Notes on an antibody Fv against a large polyvalent protein associated domain-containing protein

The chemical problem at this site is a mixed surface. The target offers greasy and aromatic side chains, among them tyrosines, a phenylalanine, leucines and a methionine, but sets them among aspartates and glutamates. A loop running through the middle also exposes backbone groups that can hydrogen-bond. A binder therefore has to bury nonpolar surface, answer acidic charge and satisfy polar backbone, all within one footprint. The target is a large polyvalent protein associated domain-containing protein, and the chain used here may be only one domain of it. Structures and binding outcomes alike are computed, not measured, and any of them may be mistaken.

Target sequence: MDIHIKIVPHKEQRYNTVGDYWIEDGVIQIRVSEMGNEDYEFLTLDHEIHEIYLCLKRGIKFEDIDKFDMDFEKDRELGLYSFNDEPGDYKEAPYHREHQFASMIEEIVSSEYFR

The starting binder is an antibody Fv with a heavy chain (HC) and a light chain (LC), each numbered sequentially from its first residue.

Starting design, HC then LC: VH: QVQLVQSGAEVKKPGSSVKVSCKASGYLFIKSSLHWVRQAPGQGLEWIGYILPFLDETEYNQKFKDKATITADESTNTAYMELSSLRSEDTAVYYCARPETRTSYWGQGTLVTVSS VL: DIQMTQSPSTLSASVGDRVTITCSASSSLVVVHWYQQKPGKAPKLLIYTTNKLQSGVPARFSGSGSGTEFTLTISSLQPDDFATYYCHQFGDYPTTFGQGTKVEVK

Predicted structure:
């Protein structure tokens, strides 16, 4: 299993998200947005890694995640969602369970990072 | 739990400036937008603008573009709004807020009174 | 800018009354949101996405509408419902509120 992680300018993300992942030629690609703060960047990475593995374990296709997230972003542009809403927080998201767990891990780790 | 705690009431003379603070806790401050809204006495709500700290991105209602300056300090998880060249019509309660669609978090409000 | 105009500005009502508040937008909107505000308090989200109740909001509240016309209805007014109500849109910047509707004791 090969995983490529890059911290990139936010403008280089595929869509408006601080953490993104997909599979390309058998390699898991992870992109975390530059935030000017390594602690926040690593927290985002911690979230993505746990979410990715739990999605793989349950057999959730990353294409289904992308489809849901892109539709969510279109709805945000129409005014149905505010900027601070995350697609994975909604029960309709195919990865909702995995997102909730990853968010709990992120919160636990944040207490140590920001001591 | 998300909390937004604002600085206390201010009494200012016309022509001066004021800086209202909003200290955030219970969420990852730098990756969320934080908004400012004002309410003049007996009046409705007006959106002033927002800041998204990790991009150093601000957006302003055109009405307030030359009046308000929104900033953030990531080290203290605190947003600020500075109002310049104060006039009596700037007297209002100023709120910070972190909106989500299914819920919205608001600070307690800061009364700014401008009088001679 | 999208102007949000509420009607009426003030409404006198008694407990048990059916209360209807309208919000007209200067341009077509997909959804609006409704806030309740009591004196000395920050606004509280009541209805999101036109017709969905925030957690803990009683079923006597409902919302409807589309395009440029939206409605908040209280089917049987209770003492806790005397407050000011605002419609809100964030589908276009600047985000805008209606001027408010005060529901007060008759």

In the starting model, HC CDR-H1 lies near target Met35, Tyr40 and Glu106, with HC Lys31 forming a salt bridge to Glu106. CDR-H2 places HC Leu52 on target Phe83, and HC Phe54 and Leu55 by His10. CDR-H3 follows the target loop from Leu80 to Asp85 and reaches Asp89 and Tyr90. The LC adds smaller contacts, with Val30 and Val31 near target Leu78 and Leu80 and Phe90 near Tyr81 and Ser82. This design is the first template.

The first variant carries one mutation in CDR-H1, HC serine 33 to leucine. It is predicted to bind more tightly than the template. The serine makes a side-chain hydrogen bond and a backbone hydrogen bond to target Asn84. Leucine gives up the first, keeps the second, and packs against target Phe83. A likely reason for the gain is that a nonpolar side chain suits the phenylalanine ring better than a small hydroxyl does. Nearby, HC Lys31 moves its salt bridge from target Glu106 to Glu86, and CDR-H3 loses two hydrogen bonds, to Leu80 and Ser82. Leucine 33 enters the template.

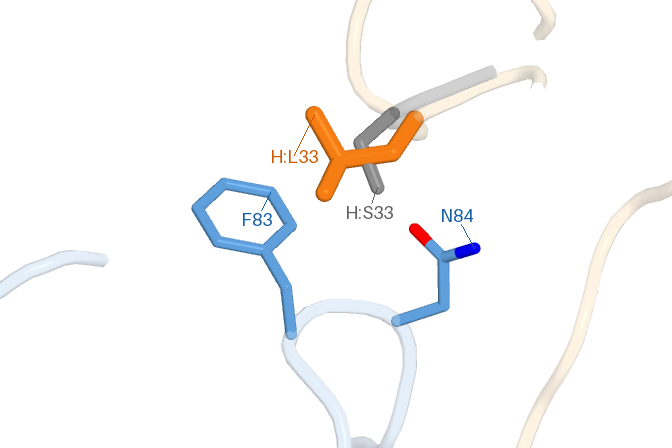
Close-up of HC serine 33 to leucine, with the old side chain in gray, the new one in orange, and target Phe83 and Asn84 in blue. Dashes in these pictures mark polar contacts in a single prediction; the text counts only contacts that most of the models share.

Two mutations come together in the next variant: HC serine 32 to tyrosine in CDR-H1 and HC proline 99 to phenylalanine in CDR-H3. Predicted binding is stronger again. Serine 32 hardly meets the target, whereas tyrosine lies against target Asn84 and hydrogen-bonds to Glu86. At position 99 the backbone hydrogen bond to Asn84 stays and one to Ser82 appears alongside it. HC Arg98 and Glu100 loosen from Asn84. Tyrosine's larger, still polar side chain plausibly helps beside an acid, but the pair is tested only as a pair, so neither mutation can claim the gain. Both are kept in the template.

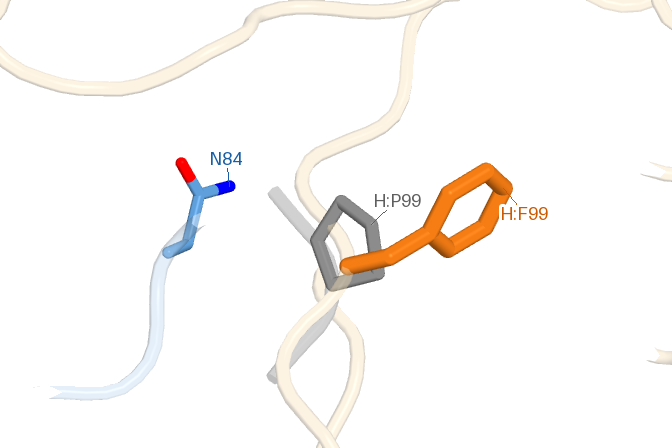
Close-up of HC proline 99 to phenylalanine beside target Asn84.

Attention moves to the light chain with LC glycine 91 to lysine, in CDR-L3. Predicted binding is about the same, and the template stands. The glycine has only a marginal contact with target Gly79; the lysine side chain rests on that residue, while LC Val30 loses its contact with Leu80. Gly79 offers no charge for the lysine to pair with, which may be why the longer side chain brings no clear benefit.

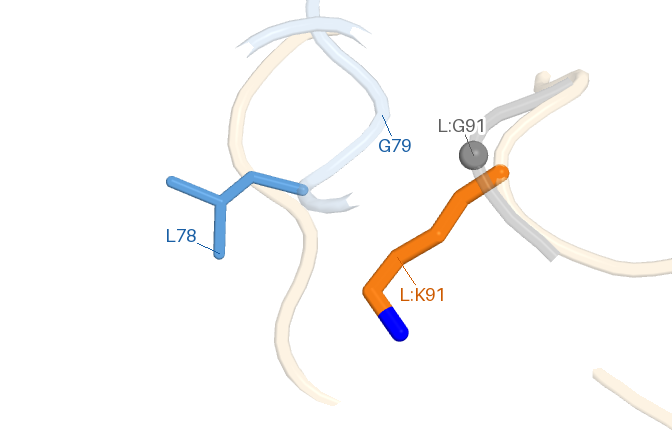
Close-up of LC glycine 91 to lysine, with target Leu78 and Gly79.

The following variant returns to CDR-H1 with HC tyrosine 32 to threonine and HC leucine 33 to histidine. It is predicted to bind more weakly, so the template is unchanged. Threonine 32 still touches target Asn84 but no longer hydrogen-bonds to Glu86. Histidine 33 keeps both of leucine's contacts, the packing on Phe83 and the backbone hydrogen bond to Asn84. Around them, HC Leu52 comes away from Phe83 and LC Tyr93 moves onto it. The missing bond to Glu86 is a reasonable suspect, though the more polar histidine could also contribute, and the variant does not separate them.

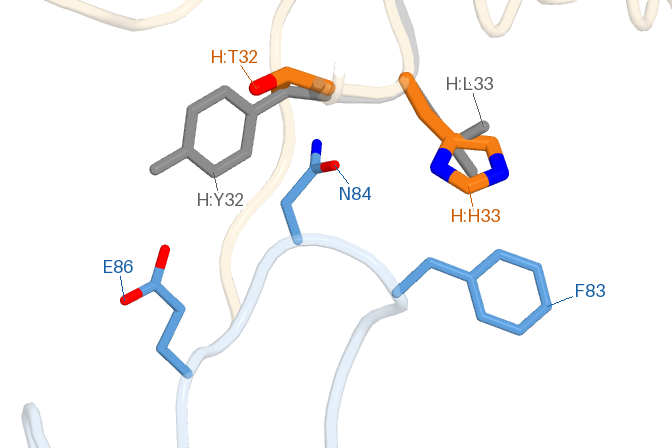
Close-up of HC tyrosine 32 to threonine and HC leucine 33 to histidine, with target Phe83, Asn84 and Glu86.

LC threonine 95 to isoleucine is a mutation at the edge of CDR-L3. Predicted binding does not change appreciably, and the template remains as it was. Neither side chain has a lasting contact with the target, which fits the flat result. The model does lose contacts from LC Val30 to Leu78 and from LC Val31 to Leu80, apparently at little predicted cost.

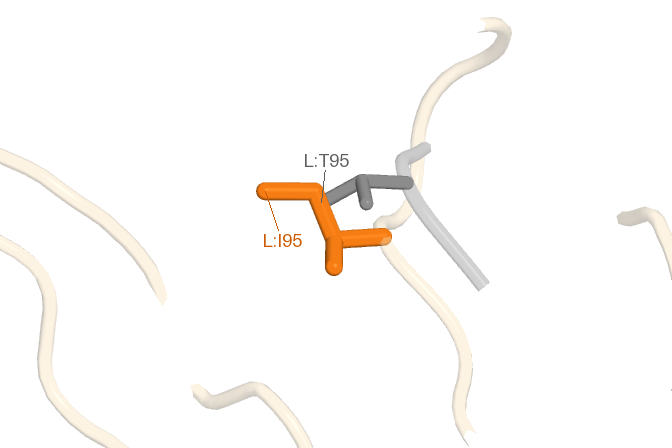
Close-up of LC threonine 95 to isoleucine, where no target residue is near enough to be drawn.

Next come HC leucine 52 to valine in CDR-H2 and HC arginine 98 to tyrosine in CDR-H3. The variant is predicted to bind about as well as the template, which is retained. Valine 52 still packs on target Phe83, as leucine does. Tyrosine 98 settles against Asn84, which the arginine only grazes. Valine is shorter but equally nonpolar, so it probably serves Phe83 in much the same way; a small loss at one position hidden by a small gain at the other cannot be excluded.

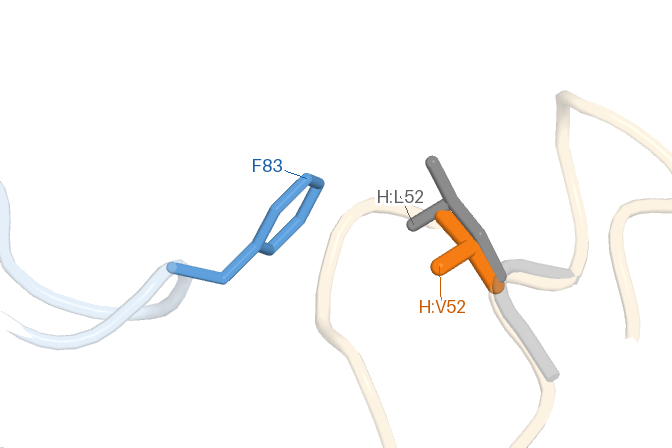
Close-up of HC leucine 52 to valine against target Phe83.

The next pair is HC leucine 33 to threonine and HC threonine 101 to leucine. Predicted binding is far weaker, and the template stays. Threonine 33 keeps the packing on target Phe83 and the backbone hydrogen bond to Asn84, and even adds a side-chain hydrogen bond there. Threonine 101 in the template has a side chain that hydrogen-bonds to the backbone of Ser82 and to Asp85. Leucine cannot make either bond; it keeps the backbone bond to Asp85 and packs on Tyr81 and Tyr90. The lost polar contacts at 101 look like the likelier source of the damage, but the two mutations are not separated.

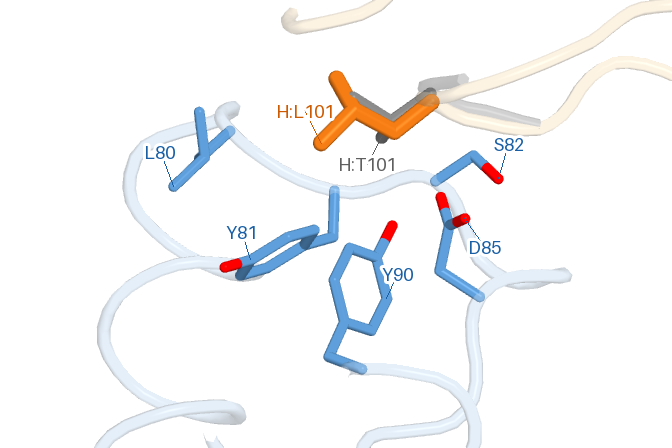
Close-up of HC threonine 101 to leucine, with target Leu80, Tyr81, Ser82, Asp85 and Tyr90.

HC isoleucine 30 to leucine and HC leucine 55 to serine are then made together, in CDR-H1 and CDR-H2. The variant is predicted to bind more weakly and the template does not change. Leucine 30 holds on to target Tyr40 but lets go of Met35. Serine 55 has no steady contact, where leucine had packed on His10. Less nonpolar contact at both places is consistent with the loss, with no way to tell which matters more.

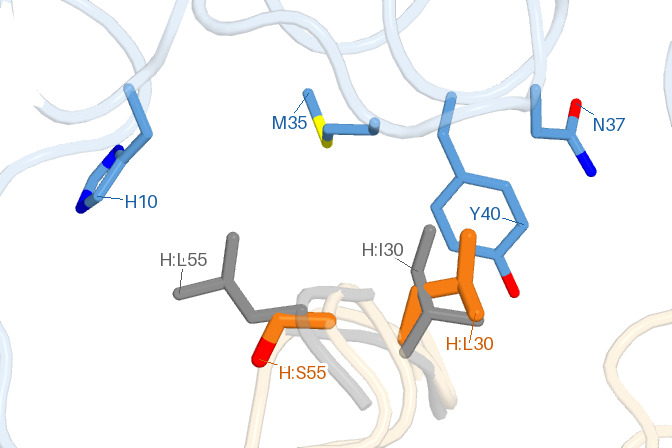
Close-up of HC isoleucine 30 to leucine and HC leucine 55 to serine, with target His10, Met35, Asn37 and Tyr40.

A single mutation revisits CDR-H2: HC leucine 52 to phenylalanine. Predicted binding is weaker, and the template holds. The contacts do not explain this. Phenylalanine packs on target Phe83 just as leucine does, and HC Glu74 even gains a backbone hydrogen bond to Tyr40. One possibility is that the bulkier ring fits less comfortably in the same place.

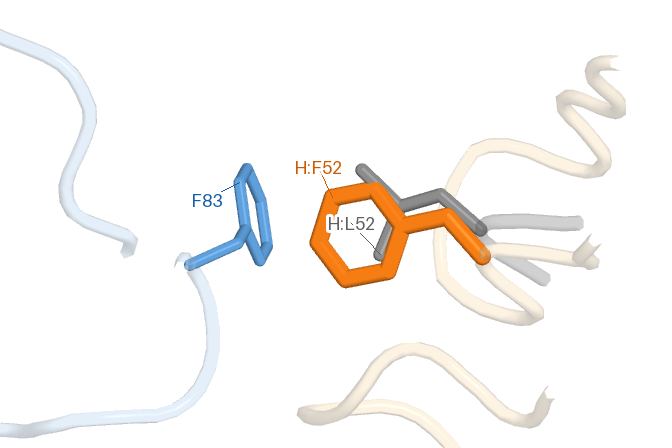
Close-up of HC leucine 52 to phenylalanine, with target Phe83.

In CDR-L1, LC valine 30 to phenylalanine leaves predicted binding about the same, and the template is kept. Both side chains pack on target Leu78 and Leu80. Both are nonpolar, so the larger aromatic ring seems to do the same job without adding a new partner.

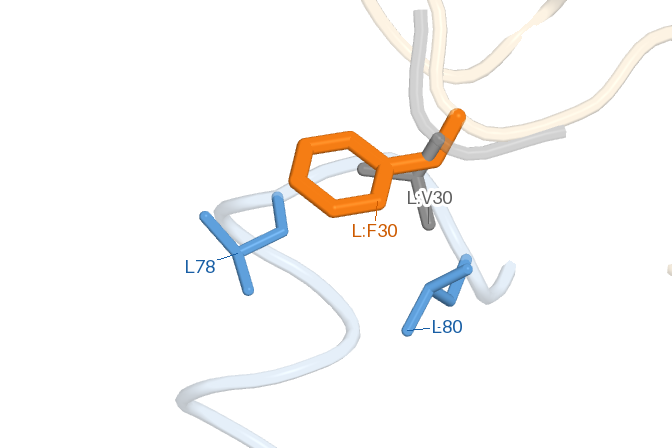
Close-up of LC valine 30 to phenylalanine, with target Leu78 and Leu80.

The next variant combines HC isoleucine 30 to tryptophan with HC arginine 102 to valine. It is predicted to bind far more weakly; the template is untouched. Tryptophan 30 gathers more contacts than isoleucine, adding target Leu43 and Phe114 to Met35 and Tyr40. Yet HC Leu28 loses Tyr40, and HC Phe54 leaves His10 and Val18 for Tyr40. At 102, valine still packs on Tyr90 and gains a backbone hydrogen bond to it, but the arginine side chain's hydrogen bond to the backbone of Asp89 is gone. The bulk of tryptophan may displace its neighbours, and the lost arginine may add to the harm; their shares are unknown.

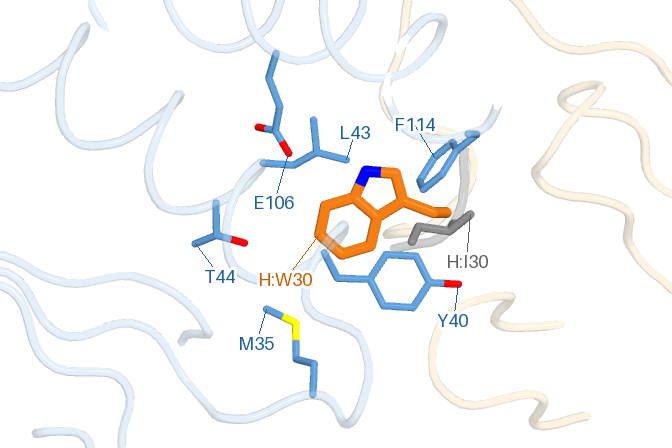
Close-up of HC isoleucine 30 to tryptophan, with the old binder laid onto the new pose and target Met35, Tyr40, Leu43, Thr44, Glu106 and Phe114 shown.

Two CDR-H3 mutations follow, HC glutamate 100 to tyrosine and HC arginine 102 to proline. Predicted binding is again far weaker, and the template stays in place. Tyrosine 100 packs on target Ser82 and Asp85, where glutamate makes only slight contact. Proline 102 touches Asp89 and Tyr90 but lacks the arginine's side-chain hydrogen bond to the Asp89 backbone. Elsewhere, HC Phe99 loses its bond to Ser82, HC Thr101 its packing on Tyr81, and HC Leu55 its hold on His10. The wider losses suggest that the loop no longer sits as well, though the blame cannot be divided.

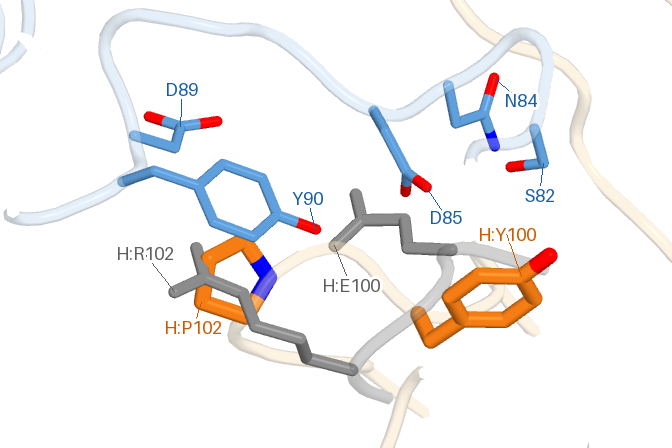
Close-up of HC glutamate 100 to tyrosine and HC arginine 102 to proline, with target Ser82, Asn84, Asp85, Asp89 and Tyr90.

HC threonine 101 to glutamate tests that position alone. The variant is predicted to bind more weakly than the template, which remains. Glutamate keeps the packing on target Tyr81 and the backbone hydrogen bond to Asp85, and its side chain bonds to Tyr90. It loses threonine's side-chain bonds to the Ser82 backbone and to Asp85, and HC Arg102 loses its bond to the Asp89 backbone. Placing a negative charge near Asp85 is a likely part of the problem.

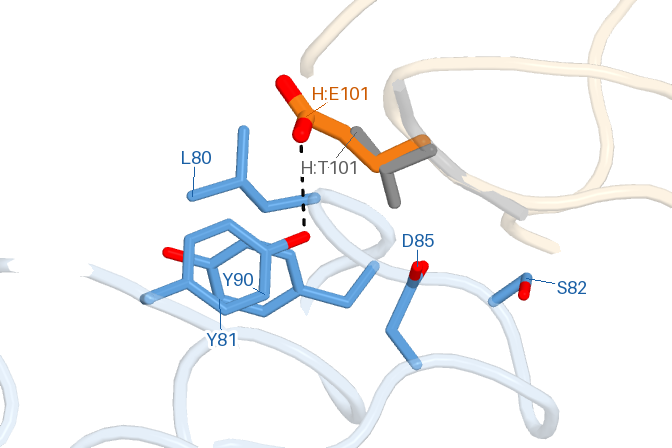
Close-up of HC threonine 101 to glutamate, with target Leu80, Tyr81, Ser82, Asp85 and Tyr90.

Next door, HC glutamate 100 to glycine is also made alone. Predicted binding is weaker, so the template keeps its glutamate. This is puzzling, because the glutamate sits near target Asp85, a like charge, and removing it might be expected to help. Both residues make only slight contact with Ser82, Asn84 and Asp85, so the contacts offer no explanation.

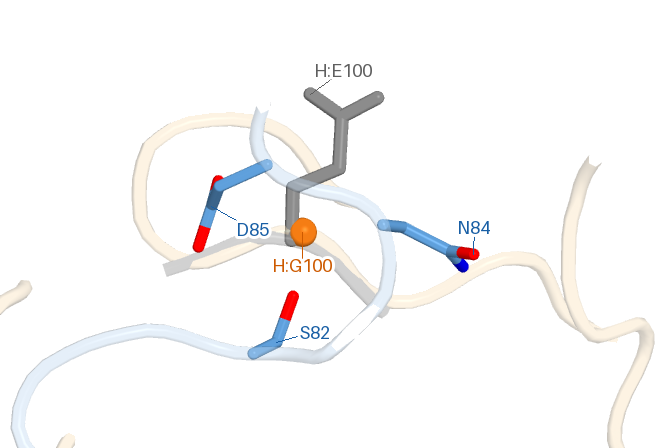
Close-up of HC glutamate 100 to glycine, with target Ser82, Asn84 and Asp85.

HC leucine 55 to serine now appears again, this time with LC phenylalanine 90 to isoleucine in CDR-L3. Predicted binding is weaker and the template is unchanged. Serine 55 once more has no steady contact in place of leucine's packing on target His10. Isoleucine 90 stays on Ser82 but loses Tyr81, and contacts from HC Leu28, LC Val30 and LC Val31 also fall away. Reduced nonpolar and aromatic contact fits the result, but only for the pair.

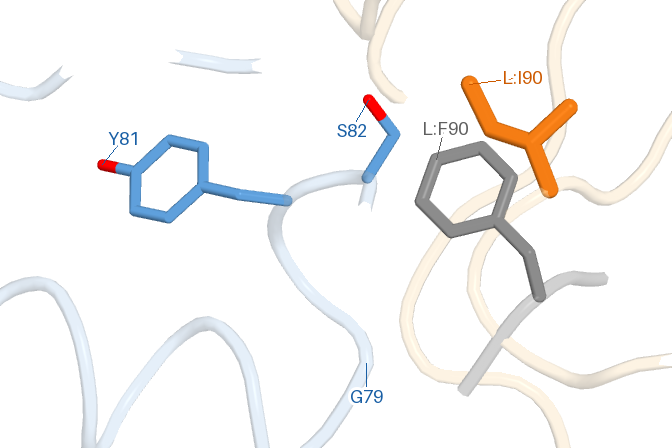
Close-up of LC phenylalanine 90 to isoleucine, with target Gly79, Tyr81 and Ser82.

HC leucine 28 to phenylalanine is a single mutation in CDR-H1. The variant is predicted to bind more tightly, and it becomes the template. Leucine packs on target Tyr40 and Glu106; phenylalanine keeps both and also reaches Met35 and Leu43. The larger nonpolar ring probably gains by covering more of this greasy patch. LC Val30 loses Leu80, evidently a small price in the prediction.

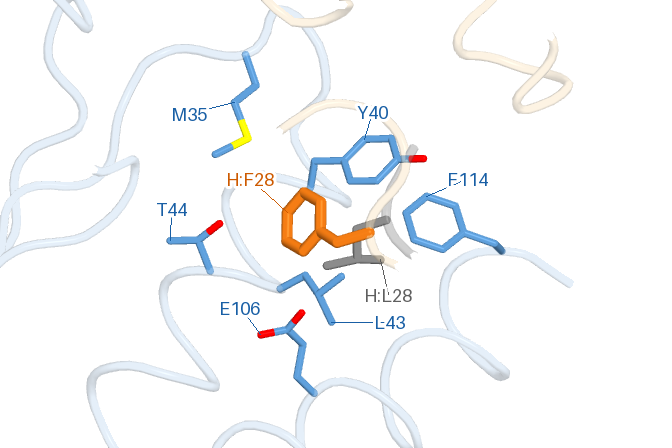
Close-up of HC leucine 28 to phenylalanine, with target Met35, Tyr40, Leu43, Thr44, Glu106 and Phe114.

That variant is the best design overall, with predicted binding far stronger than the start. It differs from the starting Fv at four HC positions: phenylalanine 28, tyrosine 32, leucine 33 and phenylalanine 99.

Final design, HC then LC: VH: QVQLVQSGAEVKKPGSSVKVSCKASGYFFIKYLLHWVRQAPGQGLEWIGYILPFLDETEYNQKFKDKATITADESTNTAYMELSSLRSEDTAVYYCARFETRTSYWGQGTLVTVSS VL: DIQMTQSPSTLSASVGDRVTITCSASSSLVVVHWYQQKPGKAPKLLIYTTNKLQSGVPARFSGSGSGTEFTLTISSLQPDDFATYYCHQFGDYPTTFGQGTKVEVK

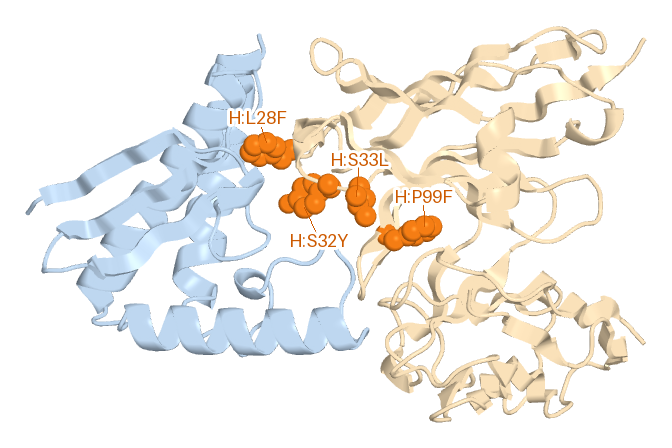
The whole final complex, with the target in pale blue, the binder in pale orange, and the side chains that differ from the start as orange spheres.

What this target wants, as far as the predictions go, is a mostly heavy-chain interface that matches each patch in kind. Around target Met35, Tyr40 and Leu43 they favor nonpolar side chains: phenylalanine at HC 28, and isoleucine at HC 30, where leucine and tryptophan both appear in weaker pairs. Against Phe83 they favor leucine at HC 33 over serine, and leucine at HC 52, with valine seemingly tolerated and phenylalanine disfavored. Leucine at HC 55 is worth keeping on His10, since both pairs containing serine there fare worse.

Beside the acids, the predictions favor side chains that can answer charge or hydrogen-bond. Tyrosine at HC 32 reaches Glu86, and HC Lys31 forms a salt bridge to the same residue, though the lysine itself is never varied. Threonine at HC 101 appears especially valuable for its bonds to Ser82 and Asp85: glutamate there is worse alone, and leucine is far worse as part of a pair. Arginine at HC 102 is best kept for the Asp89 backbone, with the caution that both replacements come with a second mutation. Glutamate at HC 100 is favored over glycine for reasons the contacts do not reveal, and phenylalanine at HC 99 is supported only together with tyrosine 32.

The light chain looks more forgiving at positions 30, 91 and 95, where single mutations change little; phenylalanine at LC 90 is the safer choice, though its replacement is tested only in a pair. The things to avoid are giving up polar bonds along the Ser82 to Asp89 stretch, adding negative charge at HC 101, and assuming that a bigger side chain or a longer list of contacts must mean stronger predicted binding.